# Substitutions in a nanobody against a Tox-MPTase3 domain protein

The target is a Tox-MPTase3 domain-containing protein from an Elusimicrobiota bacterium.

Target sequence: MDGKKIPESCTCYHVRKRLETVNKYLAGYNQHQPLTQTDPTATTIAMTSCLWGINRPWTYNYPGFYTLDPDIQAGITIHENEHRQQCINMGQKRYMELQKEKEYVLEVPAYTKERDFLEGKLTEKCK

Starting nanobody, with both chains numbered sequentially: QVKLQESGGGLVQPGGSLRLSCASSVPVSDINVLGWYRQAPGKQRELVAGIIDRTDLVYADSVKGRFTISRDDAKNTVFLQMNSLTTEDTAVYYCNALLVIDPKLHEYWGQGTQVTVSS

The two are predicted to dock like this:
């Protein structure tokens, strides 16, 4: 009994690991580095496109999304919903220009919302 | 490799109708976003109608009530029914498809079909 560490739940482990990734990506983007430089092994889990001609966001969740813990799915959904609002607010042309030329403008707010959500989950469920 | 081929364009009188077809080399049920676009001389390409995630239909304001997008999964074909045509509808019409082939999103365009509405 003495000195035995209580195991962290699978949800808390996954939230901590995702939060580490999100913080790493934010640090890179805050220095205006593209994701391919910050993490060349990054894979796409979800994406949002701003559809040509109508400023309509379209979000696609890749198959790997559905294998994730529900709290991780929720955080990624919050991230993609920020991109959807960006598409609506600035329009397709501006959104796609930034995505190509200055993705950090789009990604920092999205990862910030995801980070804040995940930090809330740690406080609520894991402390 | 996805191929899209449009047909059904031509010359039509104002007030007339045309039906455009877009044949796909893959099942249209596998395509994530289907669209019809048009480009008039000297103008930028614009969306006319689309099917998003198989069921969500969208239309440009200028064609609502006159144009209908549909698909026939058995024929792997997307249609654009165009009614009450005006000279403003004169353009090259393009079929467009967005398809996720993991891990990438791919965009495909057809060659276009000319629609001319003569006054």

Every structure and effect described here comes from prediction, and none from a binding experiment.

## 1. What happens with glycine at position 98?

With L98→G in the nanobody's CDR3, predicted binding is weaker. The leucine only grazes target L51, yet without it the model cannot place the nanobody with confidence. So light a contact hardly explains the loss, though glycine may also loosen the loop.

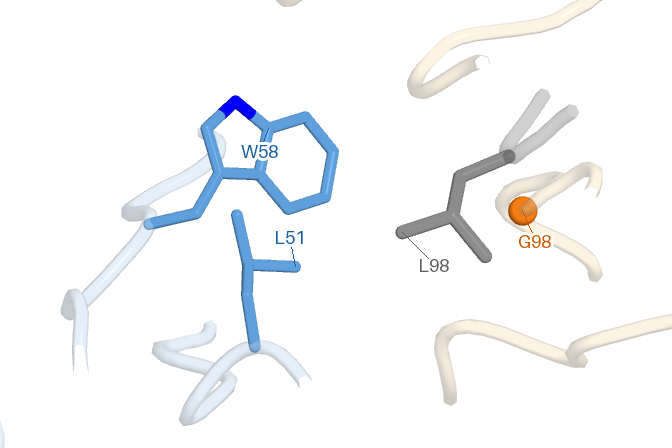
L98→G near target L51 and W58, with the old side chain gray, the new one orange and target residues blue. These views use one predicted model apiece and draw its polar contacts as dashes; the text counts only contacts that most of the models share.

## 2. How does glycine do at position 56?

D56→G, in CDR2, is computed to be unfavorable. The aspartate forms a salt bridge with target R56, which glycine cannot do, and the variant has no reliable pose. The starting design remains the parent.

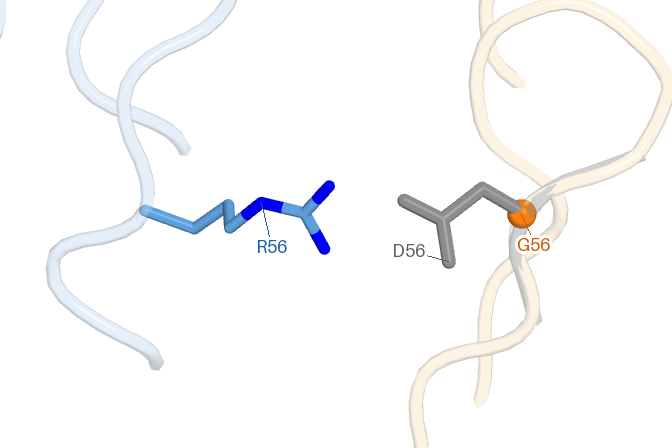
D56→G beside target R56, with the variant laid onto the parent's pose.

## 3. What does one more carbon do at position 33?

V33→I, in CDR1, is predicted to stabilize the complex greatly, and it becomes the parent. Both residues rest against target W58, but now the nanobody's D53 and V100 do too. The larger side chain may help its neighbors settle around the tryptophan.

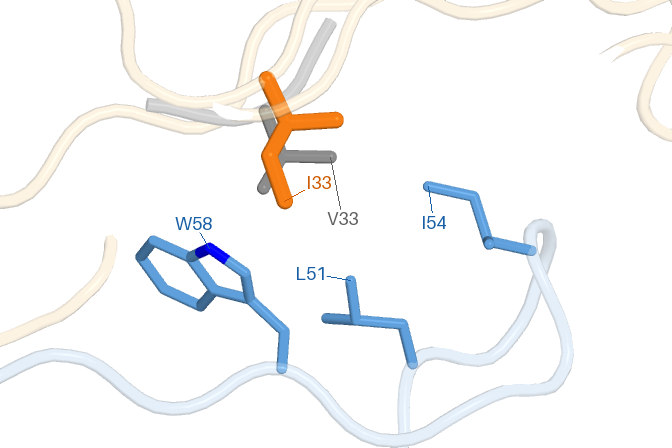
V33→I with target L51, I54 and W58.

## 4. How does tryptophan do at position 56?

Predicted binding is much weaker with D56→W. The salt bridge to target R56 is forfeited, and no convincing pose emerges. Since tiny and bulky replacements both fall short, the negative charge is probably what counts.

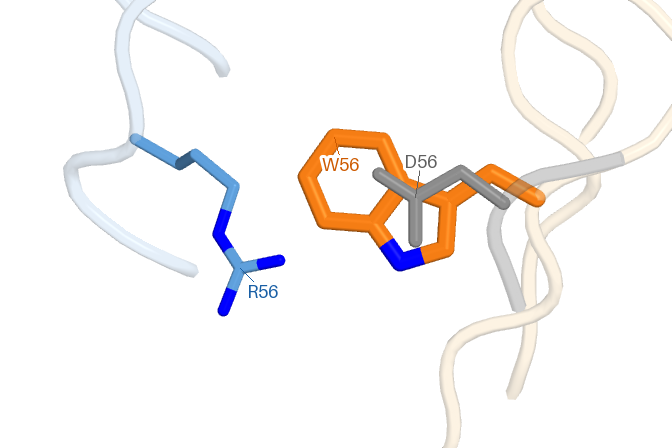
D56→W next to target R56.

## 5. What comes of alanine at position 53?

D53→A, in CDR2, is predicted to be very harmful. The aspartate both touches target W58 and hydrogen-bonds to it. Alanine's methyl group cannot accept a hydrogen bond, which may be why the placement becomes uncertain.

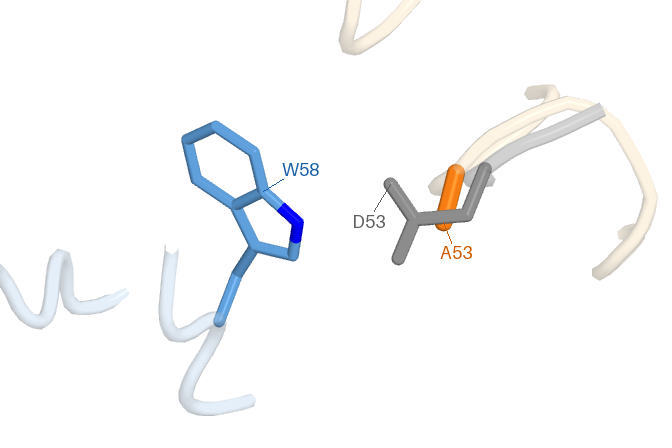
D53→A beside target W58.

## 6. Are leucine and isoleucine equivalent at position 98?

L98→I is computed to be strongly unfavorable. In this parent the leucine sits against target L51, whereas isoleucine only brushes L51 and W58. The two are isomers, so shape is the likely cause: isoleucine branches closer to the backbone.

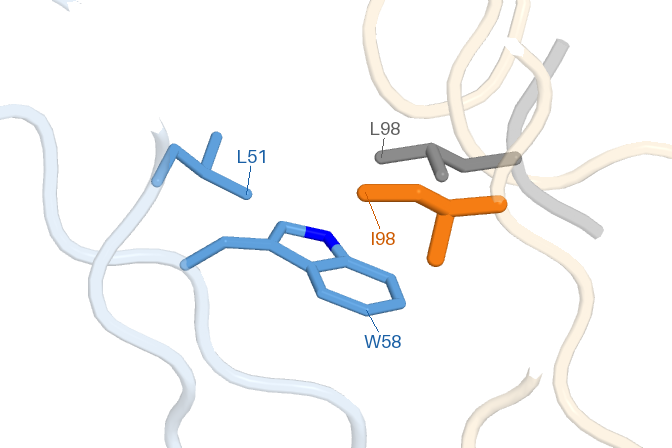
L98→I with target L51 and W58.

## 7. How does serine fare at position 100?

V100→S, in CDR3, is predicted to destabilize the complex severely. The valine nestles among three target aromatics, W58, Y60 and Y62, while the serine variant finds no dependable pose. A small polar side chain presumably covers those rings poorly.

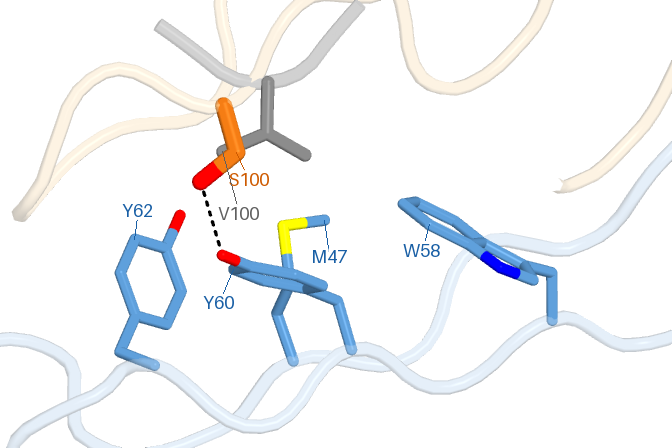
V100→S among target M47, W58, Y60 and Y62.

## 8. What does glycine do at position 102?

With D102→G in CDR3, predicted binding is stronger, and the substitution joins I33 in the parent. The aspartate lies against target Y62. Glycine instead makes a backbone hydrogen bond to that tyrosine, as the nanobody's P103 loses its own. With one bond traded for another, the gain may come from removing a charge beside the ring.

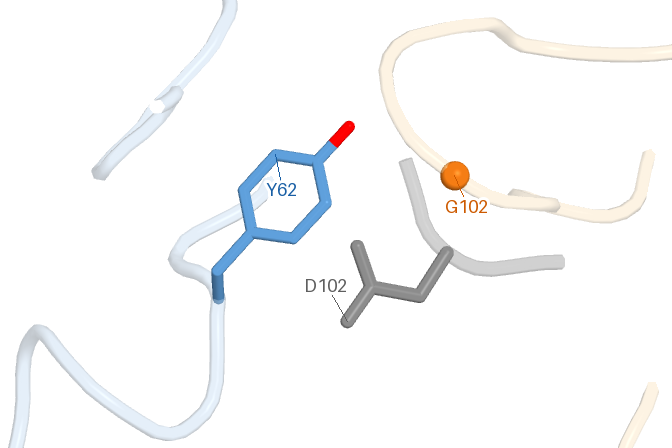
D102→G next to target Y62.

## 9. What is the effect of leucine at position 32?

N32→L, in CDR1, is predicted to be highly harmful. The asparagine lies against target W58, and with leucine the model settles on no clear pose. Leucine usually suits an aromatic neighbor, so asparagine's shape or polarity may matter here.

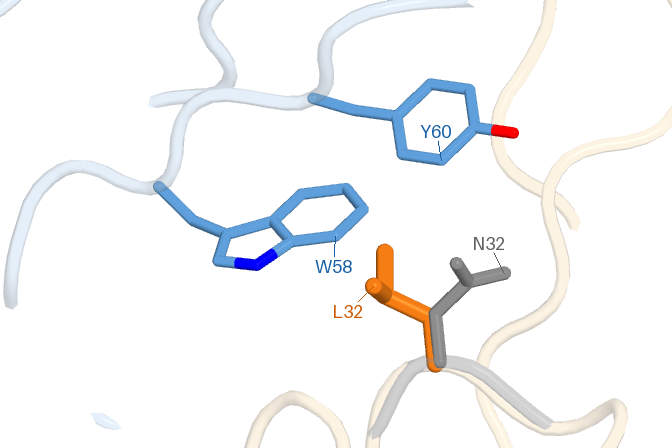
N32→L near target W58 and Y60, with the variant laid onto the parent's pose.

## 10. What if position 33 has no side chain?

I33→G is predicted to be harmless, but with no clear gain the parent keeps isoleucine. The isoleucine touches target I54 and W58, while glycine makes no consistent contact.

Nearby, the nanobody's L47 and I52 leave target I54 for W52, its I52 also reaches L51, and its Y37 loses target G53. This repacking may compensate, though the contacts do not explain why glycine matches isoleucine when valine did so much worse in an earlier parent.

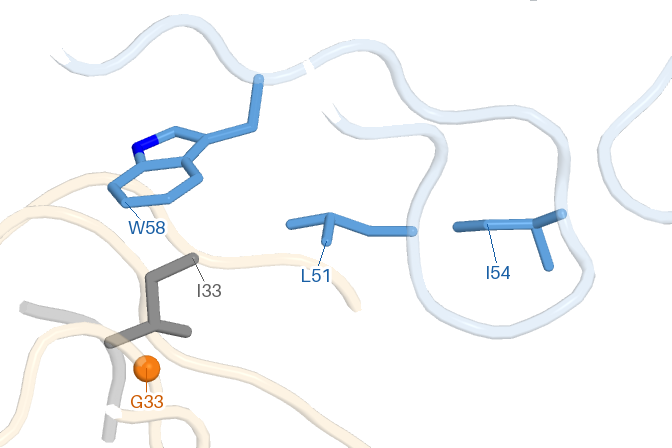
I33→G with target L51, I54 and W58.

## 11. How does threonine do at position 52?

The CDR2 substitution I52→T is computed to be very unfavorable. The isoleucine makes a hydrophobic contact with target I54, and the threonine variant cannot be placed reliably. Threonine keeps the branched shape but is shorter and polar, probably a poor match for this greasy spot.

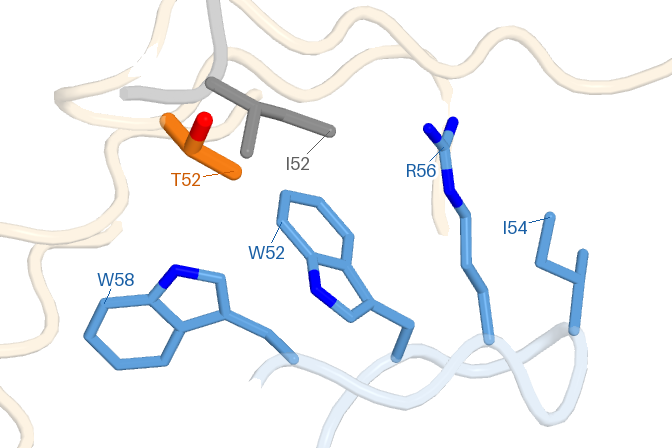
I52→T near target W52, I54, R56 and W58.

## 12. How does phenylalanine do at position 52?

I52→F is predicted to destabilize the complex. The ring meets target L51 instead of I54. The nanobody's I33 also reaches L51, and its Y37 trades contact with target G53 for a hydrogen bond to the backbone of target W52. Together with threonine, this suggests the site needs both hydrophobicity and the right shape.

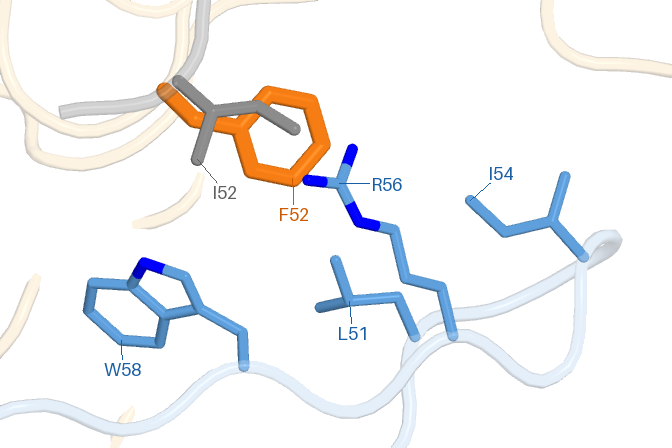
I52→F with target L51, I54, R56 and W58.

## 13. What does arginine do at position 98?

L98→R is predicted to be helpful and is carried forward with I33 and G102. Where leucine leans on target L51, arginine hydrogen-bonds to the backbone of target W52. The nanobody's I33 picks up L51, while its Y37 and L105 lose target G53 and M47, respectively. Arginine's reach and hydrogen-bond donors, which glycine and isoleucine lack, plausibly account for the gain.

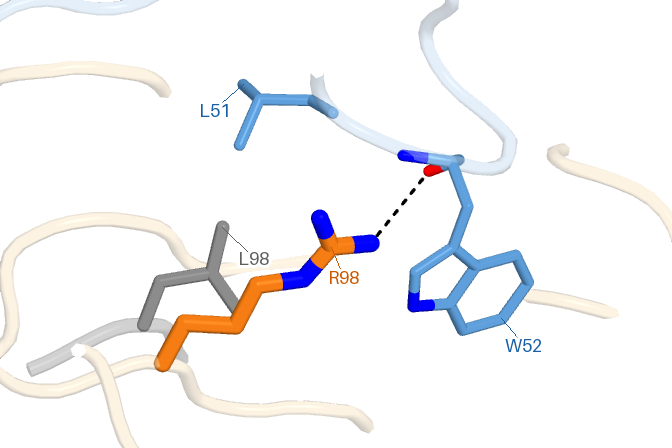
L98→R beside target L51 and W52.

## 14. What changes with glycine at position 104?

K104→G, in CDR3, is computed to be neutral, so the parent stands. Both residues only skim target M47 and Y62, suggesting that the lysine contributes little. The nanobody's P103 regains its backbone hydrogen bond to Y62, without evident benefit.

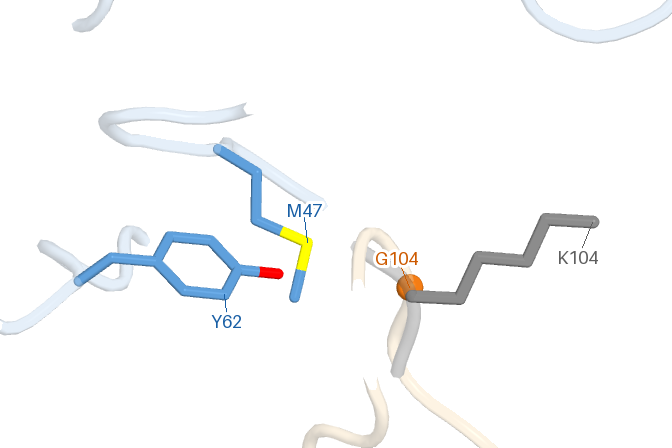
K104→G near target M47 and Y62.

## 15. How does phenylalanine fare at position 102?

Predicted binding is about the same with G102→F, and glycine stays. The ring rests against target Y62, and the backbone hydrogen bond passes from position 102 to the nanobody's P103. That two such different residues do equally well supports the idea that losing aspartate was what mattered in round 8.

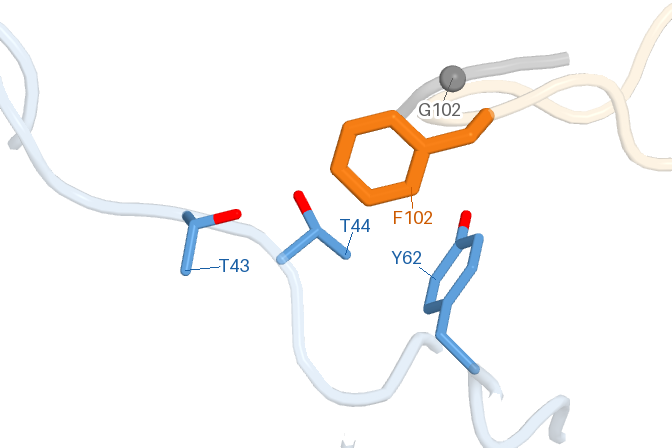
G102→F with target T43, T44 and Y62.

## 16. What does alanine do at position 58?

V58→A, in the nanobody's CDR2, is predicted to be harmless and is not adopted. Valine makes only glancing contact with target R56, and alanine with I54 and R56, so this position appears peripheral.

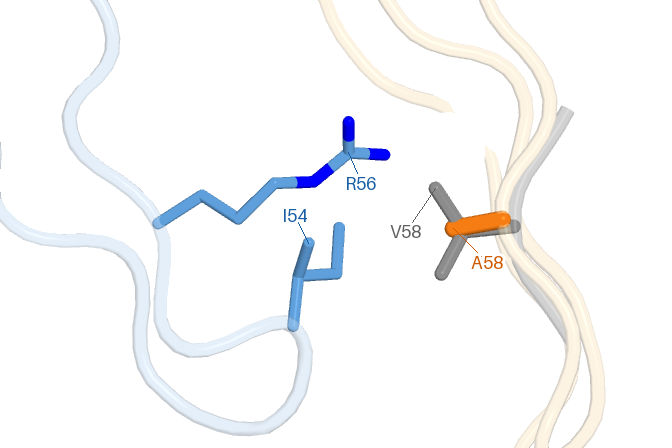
V58→A near target I54 and R56.

## 17. How does histidine do at position 103?

P103→H, in CDR3, leaves predicted binding essentially unchanged, and the parent keeps proline. Either residue just brushes target T44, M47 and Y62. The loop apparently does not depend on proline's rigidity.

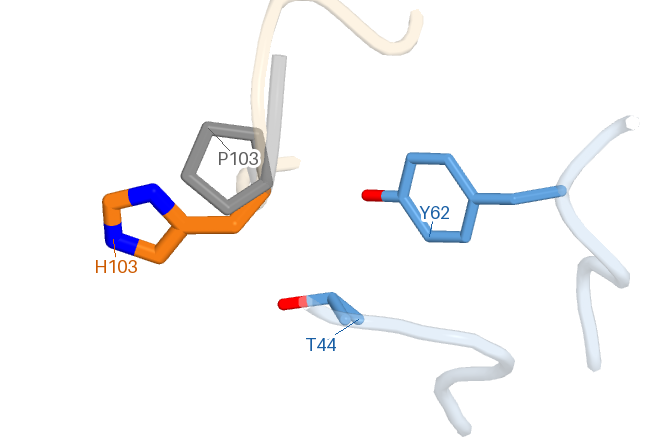
P103→H beside target T44 and Y62.

## 18. What comes of tyrosine at position 105?

L105→Y, in CDR3, is computed to be unfavorable and is dropped. Tyrosine keeps leucine's contact with target W58 and adds M47, but the nanobody's D53 and V100 no longer fit snugly against W58. The backbone hydrogen bond to target Y62 also shifts from G102 to P103. The larger ring may disturb the cluster around the tryptophan.

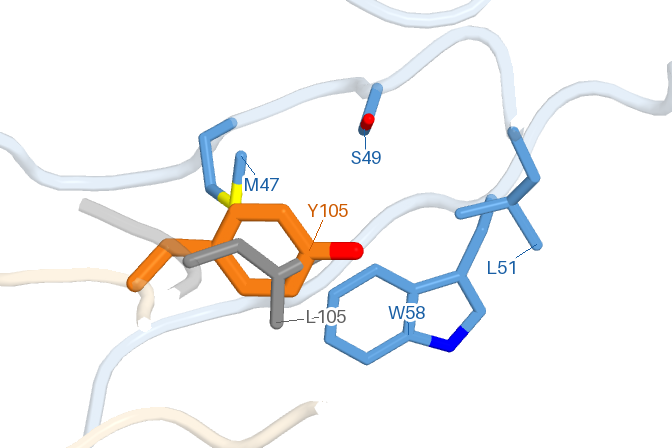
L105→Y with target M47, S49, L51 and W58.

## What does this target want from a binder?

The best design overall combines V33→I, L98→R and D102→G. Its predicted binding is much stronger than the starting nanobody's, and its interface is modelled with confidence.

Final sequence: QVKLQESGGGLVQPGGSLRLSCASSVPVSDINILGWYRQAPGKQRELVAGIIDRTDLVYADSVKGRFTISRDDAKNTVFLQMNSLTTEDTAVYYCNARLVIGPKLHEYWGQGTQVTVSS

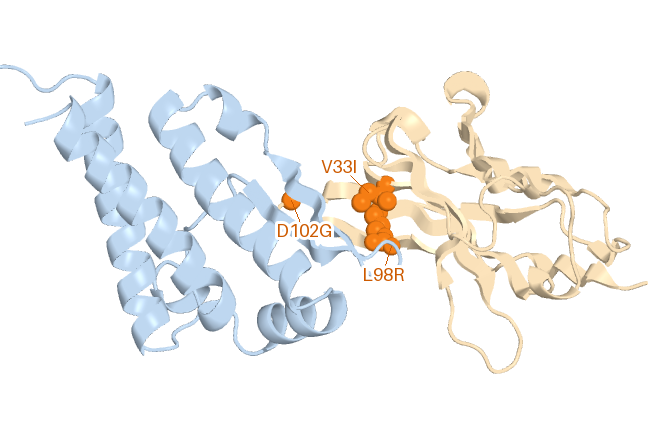
The final complex, with the target pale blue, the nanobody pale orange and the substituted side chains as orange spheres.

The predictions favor a close fit around target W58, in a strand, which is surrounded by the nanobody's N32, I33, D53, V100 and L105. They prefer asparagine at 32, a hydrogen-bonding aspartate at 53, and aliphatic side chains at 100 and 105, with V100 also covering target Y60 and Y62. Isoleucine beats valine at 33, although glycine is tolerated.

On the target's W52–I54 loop, they favor the nanobody's I52 against I54 and an arginine at 98 reaching the W52 backbone. The framework's Y37, L47 and W109 also cover this loop, but were never varied. Target R56 calls for the negative charge of D56.

The nanobody's positions 58, 103 and 104 each tolerate the substitution tried, and 102 does well with glycine or phenylalanine in place of aspartate. The predictions argue against removing the aspartates at 53 and 56, putting small polar residues at 52 or 100, adding aromatic bulk at 52 or 105, or using leucine at 32 or glycine or isoleucine at 98.